# Substitutions in a minibinder against ClpS

The target is the bacterial ATP-dependent Clp protease adapter protein ClpS.

Target sequence: MAAPLTPAHAADLPGETRTLPAPQAEGSTRLDRPWKVVVWDDPINLMSYVAYVFQRLFGFSAEVANRKMREVHEEGSSVVATEARERAEFFVSRLHAYGLQATLEKVES

Starting binder sequence: QSLRDRAVAAAYEGLPEEEKPEFMRLAKLNVKLRTMSADEAISLLENMPEESKKVTKKQLKELRKLFKKDPEAAKARIVEILQ

Predicted complex (target, then binder):
Amino acid sequence: MAAPLTPAHAADLPGETRTLPAPQAEGSTRLDRPWKVVVWDDPINLMSYVAYVFQRLFGFSAEVANRKMREVHEEGSSVVATEARERAEFFVSRLHAYGLQATLEKVES
Amino acid sequence: QSLRDRAVAAAYEGLPEEEKPEFMRLAKLNVKLRTMSADEAISLLENMPEESKKVTKKQLKELRKLFKKDPEAAKARIVEILQ
């Protein structure tokens, strides 16, 4: 099966949550996914909007999305995904399209 | 812009129907908050429904002064009020 709907490519289409696997962000680093997607606090972002974006883009439950959103607000940032570089870049690009501040950072080995 | 509109539309489609109007309101407001002038911000707060209004006339005056000194801080304060 050709992967014309690779996770990165599929996420460019409407329906940001189109069966993409949940990102692996919390306290775990896989060697094949060495890039963190980090969302930074932006005082102009409404918290409920950020939570909705997290649910749709990353497939989080409402509870997890709200926890990540509060980490952004209270801690200044939150790691929302850990991926291979191309997929991490895709997520950063999508977060920017939603108007959020995001970067990718290589996990220190 | 077209890319942002598509991203917002995608998130919109995945929401329960009862949450869709609020998401769209928040998405549009989020864009507006980034670009609004002091006059637009004051108008936004003055046009809030009375039962939702959380800002006094004194606070509006202080916000206008803050807009002159530190527009980003003023916008952040408005976001706090709206939440």

All structures here are predicted, and each outcome comes from comparing computed interfaces, not from measurement.

## Round 1: A11W, E19L and R34Q

In the starting binder, Ala11 on helix 1 lies against target Arg56 and Tyr98. On helix 2, Glu19 rests on target Tyr52, while Arg34 forms a salt bridge with target Asp42, a hydrogen bond to Asn45 and a contact with Ile44. With all three replaced, the design ranks far lower, and the starting binder remains the incumbent.

The variant cannot be placed reliably on the target. Tryptophan may be too large for its site, and glutamine cannot supply a salt bridge, but the effects are not separable.

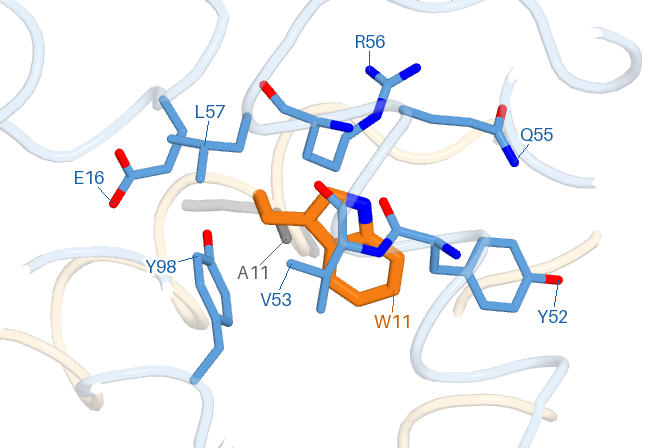
A11W overlaid on the earlier pose near target Arg56 and Tyr98, with the old side chain gray, the new one orange and target residues blue. Only one of the repeated predictions is pictured each time, with dashes for its possible hydrogen bonds; the text goes by what most predictions agree on, which may be fewer bonds.

## Round 2: R4H

Binder Arg4, near the start of helix 1, touches target Ala97. Histidine in its place greatly improves predicted binding, and the variant becomes the incumbent.

His4 keeps that contact and also reaches target Tyr98, although binder Ala76 loses its contact with target Pro43. A compact aromatic ring probably fits beside the methyl group and phenol of this target helix better than a long, flexible cation does.

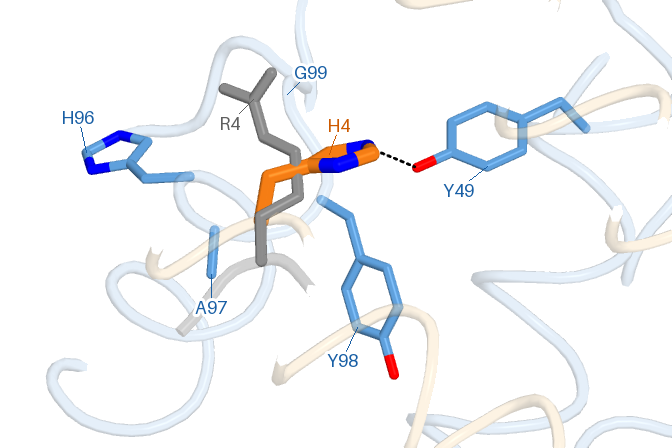
R4H beside target Ala97 and Tyr98.

## Round 3: E13I, L29M and Q83L

Binder Glu13, on helix 1, has no lasting contact with the target, whereas Leu29 on helix 2 meets target Leu46. The binder's terminal Gln83 lies against target Leu46 and Met47 and hydrogen-bonds to the Met47 backbone. Predicted binding is sharply reduced by these substitutions, and none is kept.

No dependable arrangement of the complex emerges. A leucine side chain cannot hydrogen-bond, so Q83L may release the end of the binder, though either accompanying change could also be responsible.

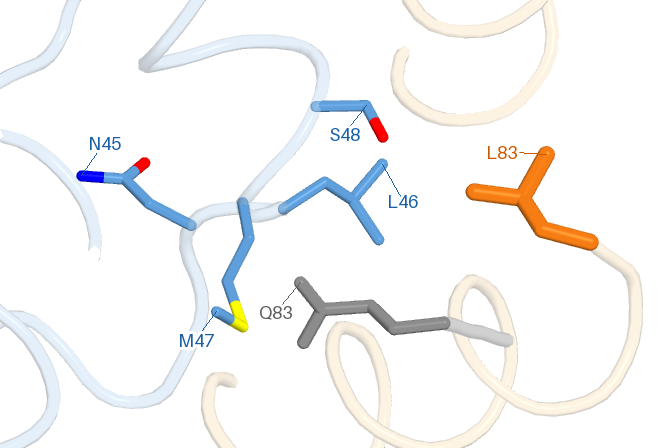
Q83L superimposed on the earlier pose, with target Leu46 and Met47.

## Round 4: L3A and K75R

Leu3 on binder helix 1 only grazes target Ala97 in the incumbent, and Lys75 on helix 5 leans on target Ile44. The double variant ranks higher, so both substitutions are carried forward.

Ala3 and Arg75 make only marginal contact with those same partners, and binder Val79 loses a contact with target Leu46. The contacts do not explain the gain.

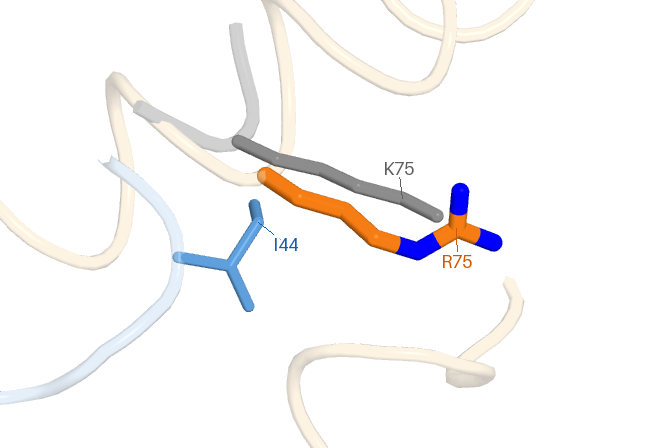
K75R next to target Ile44.

## Round 5: E22P and R34K

Both positions lie on binder helix 2. Glu22 brushes target Tyr52, while Arg34 engages target Asp42, Ile44 and Asn45 and, in this incumbent, hydrogen-bonds to the Gly99 backbone. The pair ranks far lower and is discarded.

The variant's position on the target is uncertain. Proline lacks a backbone amide hydrogen and may disturb the helix. Lysine preserves the charge but lacks the branched guanidinium group that lets arginine serve several acceptors at once. Either could account for the loss.

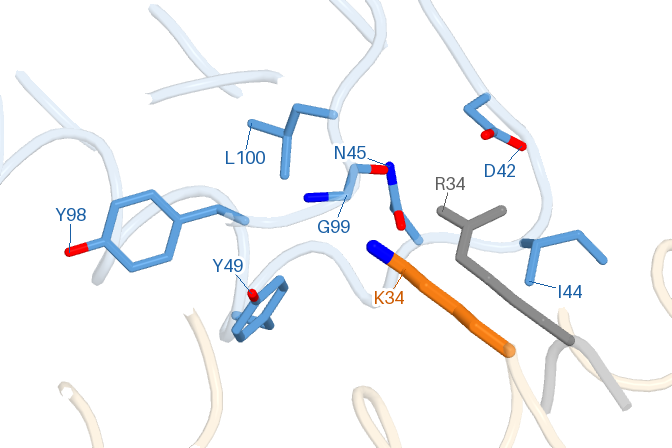
R34K laid over the earlier pose, among target Asp42, Ile44, Asn45 and Gly99.

## Round 6: A10E, A41G and E51D

Ala10 on binder helix 1 makes glancing contact with target Arg56. Binder Ala41 in helix 3 and Glu51 in a loop have no regular partners on the target. Together the substitutions improve predicted binding, and all three join the incumbent.

Glu10 forms a salt bridge with target Arg94, while Gly41 and Asp51 still make no stable contact. The new charge pair is the likeliest source of the gain, although A10E is not tested alone.

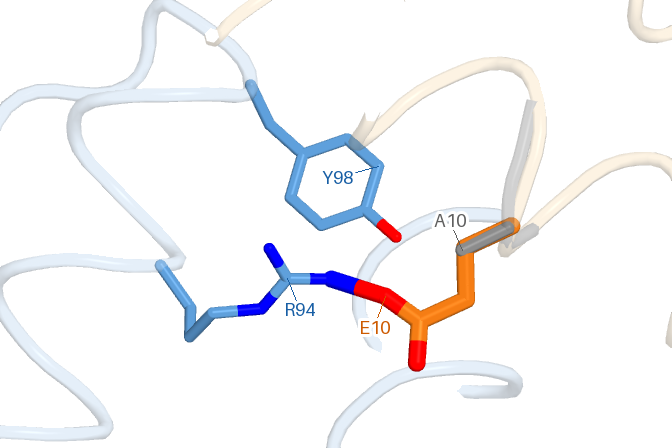
A10E with target Arg94 and Tyr98.

## Round 7: G14Y

Gly14, at the end of binder helix 1, is in faint contact with target Arg56. With tyrosine here, predicted binding is greatly reduced, and the incumbent stands.

Tyr14 engages Arg56 no more closely, and the hydrogen bond from the binder's Ala11 backbone to that residue disappears. Glycine may allow a backbone shape or a closeness of approach that a bulky residue prevents.

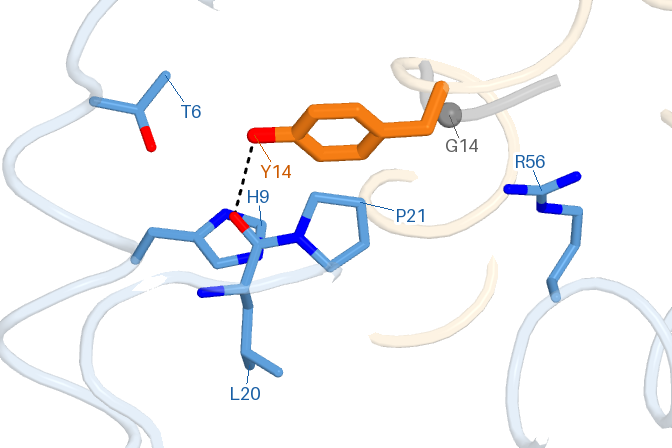
G14Y near target Arg56, Leu20 and Pro21, with the old binder overlaid on the new pose.

## Round 8: A7V, A27L and L33V

Ala7 on binder helix 1 nestles against target Ala97 and Tyr98, and its backbone hydrogen-bonds to Tyr98. On helix 2, Ala27 meets target Tyr49 and Leu33 meets target Leu46. This combination ranks far lower than the incumbent and is dropped.

Val7 touches target Arg94 and Ala97 but loses Tyr98. Leu27 retains Tyr49, whereas Val33 leaves Leu46 and only skims target Ile44. Binder His4 also parts from Tyr98, and Ala11 from target Arg56, and added contacts with target Pro43 and Ile44 do not compensate. Enlarging the alanines plausibly displaces helix 1, though shortening Leu33 may contribute.

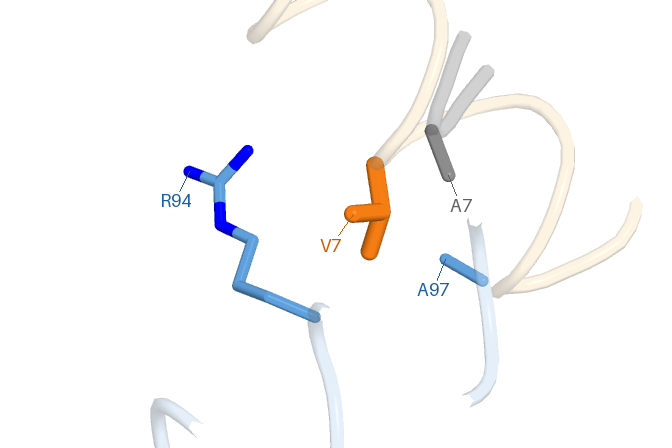
A7V by target Arg94 and Ala97, with the old binder superimposed on the new pose.

## Round 9: F23W, L26V and Q83W

Phe23 and Leu26 on binder helix 2 both rest on target Tyr49 and Tyr52, and Leu26 also reaches Ser48. Binder Gln83 holds target Leu46 and Met47. Replacing all three brings a large reduction in predicted binding, so the incumbent is retained.

There is no trustworthy pose to inspect. The tryptophans may crowd their sites, and the shorter, beta-branched valine may cover the tyrosines poorly, but no single cause can be assigned.

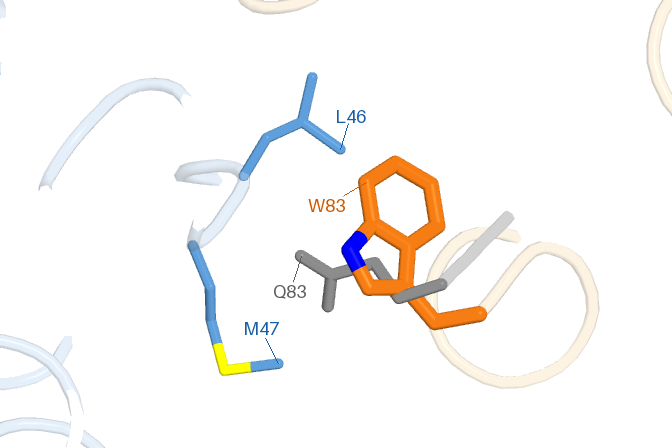
Q83W placed on the earlier pose, beside target Leu46 and Met47.

## Round 10: A7V and F23Y

Valine again replaces binder Ala7, the partner of target Ala97 and Tyr98, while binder Phe23, against target Tyr49 and Tyr52, acquires a hydroxyl. The result ranks far lower, and neither change is adopted.

Val7 keeps only Ala97, and Tyr23 trades Tyr49 for Tyr98. Binder Ala11 loses target Arg56, which instead forms a salt bridge with binder Glu19 as that residue leaves Tyr52. Both variants containing Val7 lose its backbone hydrogen bond to Tyr98, suggesting a lack of room, although neither isolates the substitution.

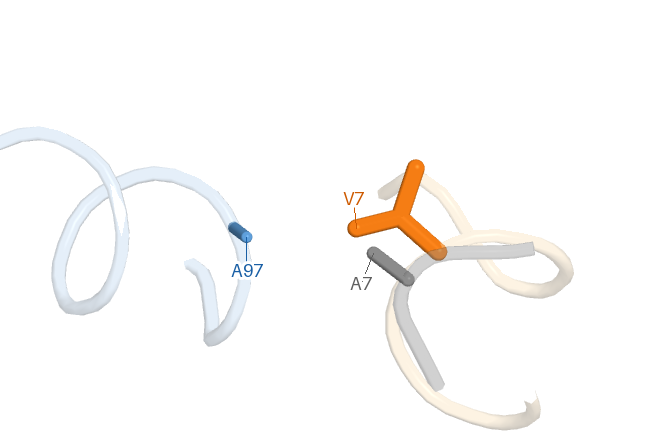
A7V and target Ala97, with the old binder laid over the new pose.

## Round 11: G14I, L33F and R34H

Binder Gly14 sits at the edge of target Arg56, Leu33 covers target Leu46, and Arg34 links the target's Asp42 loop to Gly99. Predicted binding is strongly reduced when all three change, leaving the incumbent in place.

Ile14 finds no persistent partner, and Phe33 stays on Leu46. His34 hydrogen-bonds to target Asp42 and Asn45 but lacks the salt bridge and the bond to Gly99. The backbone of binder helix 1 also loses its hydrogen bonds to target Tyr98 and Arg56, so the cost may be spread over both regions.

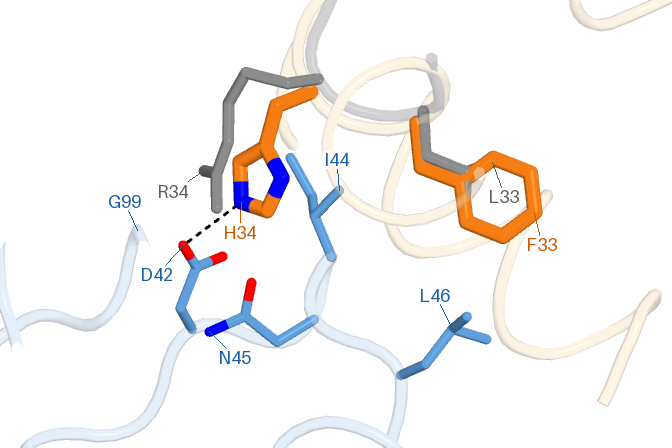
R34H and L33F with target Asp42, Ile44, Asn45 and Leu46.

## Round 12: A11L, L15V and R75M

Binder Ala11 fits against target Arg56 and Tyr98, with a backbone hydrogen bond to the former. Leu15, in the following loop, contacts target Tyr52 and Arg56, and Arg75 lightly touches target Ile44. The variant ranks much lower and is set aside.

Leu11 adds target Val53 and Met75 settles on Ile44, but Val15 scarcely reaches its partners. Although binder Glu19 gains a hydrogen bond to Tyr52, the backbone bonds from positions 7 and 11 are gone. The added hydrophobic contact may come at the expense of a closely seated helix 1.

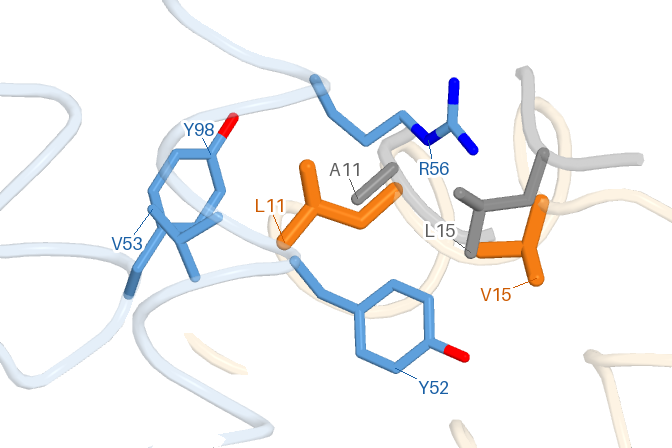
A11L and L15V among target Tyr52, Val53, Arg56 and Tyr98.

## Round 13: R34L

Binder Arg34, with its polar bonds to target Asp42, Asn45 and Gly99 and its contact with Ile44, is now replaced alone. Leucine greatly reduces predicted binding, and arginine stays.

Of these partners, Leu34 retains only Ile44, and binder Ala11 also loses its backbone bond to target Arg56. Leucine appears to stand in for the hydrocarbon stem of arginine while offering nothing to the surrounding polar groups.

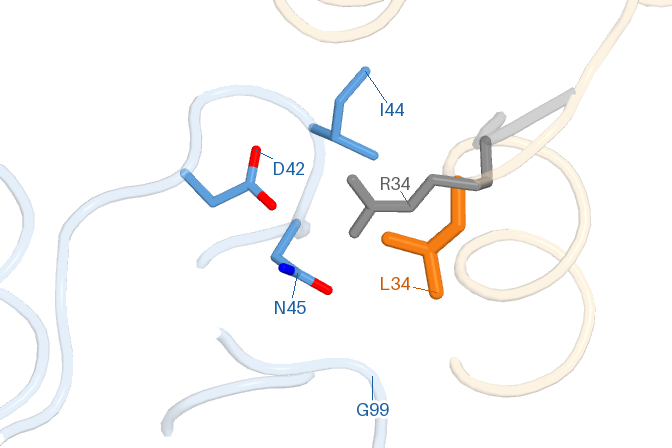
R34L facing target Asp42, Ile44, Asn45 and Gly99.

## Round 14: R34H

Histidine, this time unaccompanied, replaces the same binder arginine between the target's Asp42 loop and Gly99. The design ranks far lower and does not displace the incumbent.

His34 hydrogen-bonds to target Asp42 and Asn45 and touches Ile44, yet the salt bridge and the Gly99 bond are missing. Histidine is shorter and mostly neutral, so hydrogen bonding alone seems insufficient without the charge and reach of arginine.

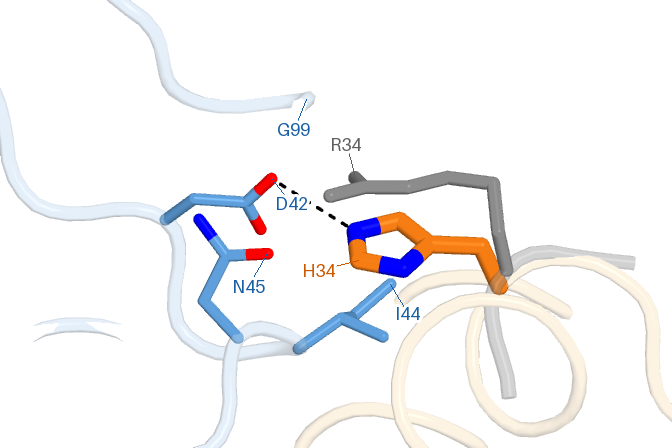
R34H amid target Asp42, Ile44, Asn45 and Gly99.

## Round 15: F23V

Valine removes the ring that binder Phe23 sets against target Tyr49 and Tyr52. Predicted binding is reduced by a wide margin, and the incumbent keeps phenylalanine.

No binding mode is predicted with confidence. Valine is probably too short to span the two tyrosines, and its lower helix propensity may add to the penalty.

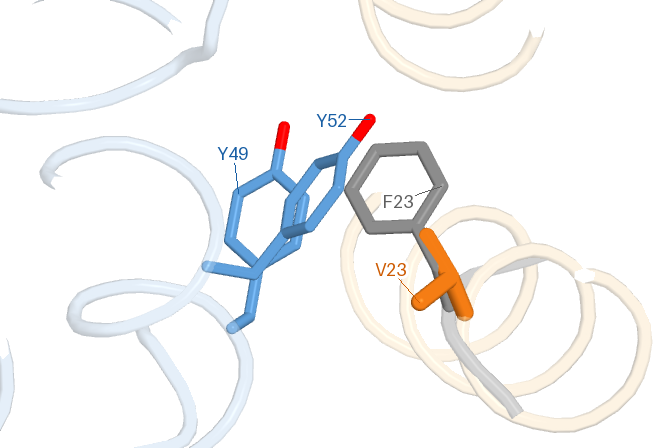
F23V overlaid on the earlier pose, with target Tyr49 and Tyr52.

## Round 16: L33Y

Binder Leu33 makes an aliphatic contact with target Leu46. The tyrosine variant ranks far lower and is not retained.

Its placement is too uncertain for contacts to be read. A rigid ring with a polar tip may fit this nonpolar patch poorly. Valine and phenylalanine here also appear in much lower-ranked designs, but only alongside other substitutions.

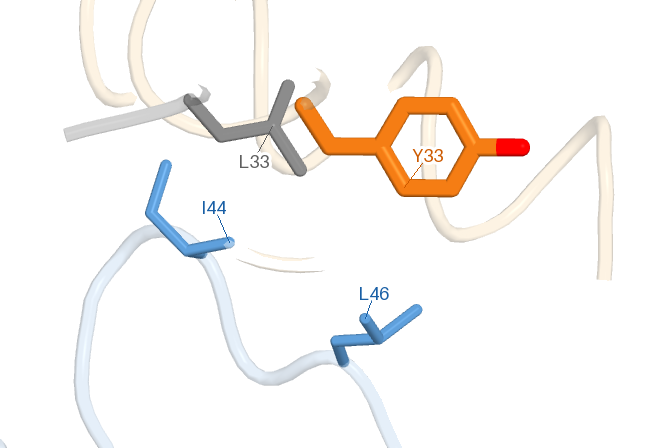
L33Y superimposed on the earlier pose, near target Ile44 and Leu46.

## The final design

The best design is the incumbent from round 6, carrying L3A, R4H, A10E, A41G, E51D and K75R. It ranks far higher than the start, and its interface is predicted with confidence.

Final binder sequence: QSAHDRAVAEAYEGLPEEEKPEFMRLAKLNVKLRTMSADEGISLLENMPEDSKKVTKKQLKELRKLFKKDPEAARARIVEILQ

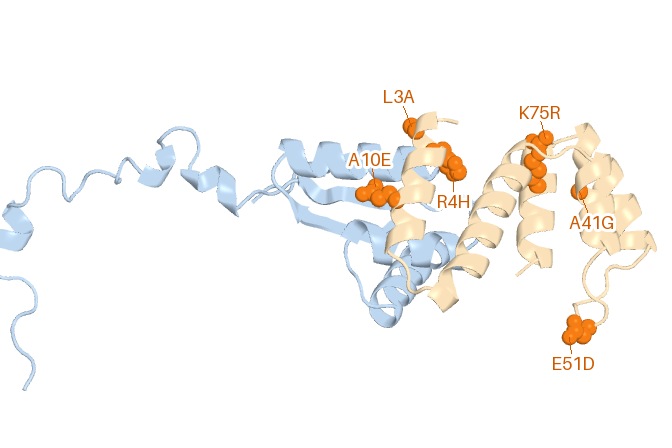
The whole final complex, with the target pale blue, the binder pale orange and side chains that differ from the start as orange spheres.

## What ClpS wants from a binder

On binder helix 2, the predictions favor arginine at position 34, where one side chain joins target Asp42, Ile44, Asn45 and Gly99. They also favor phenylalanine at 23 against target Tyr49 and Tyr52, and leucine at 33 against target Leu46. Single substitutions support each choice. Binder Leu26 and Leu29 extend the nonpolar surface, and Asn30 and Gln83 hydrogen-bond to the target backbone, though their individual contributions are untested.

On binder helix 1, histidine at 4, against target Ala97 and Tyr98, gives the clearest predicted gain, and glutamate at 10 probably helps by pairing with target Arg94. Small residues at 7, 11 and 14 appear to keep the backbone within hydrogen-bonding reach of target Tyr98 and Arg56.

The predictions argue against adding bulk at those small positions, shrinking Phe23, putting tyrosine at 33, or giving up the charge and reach of Arg34.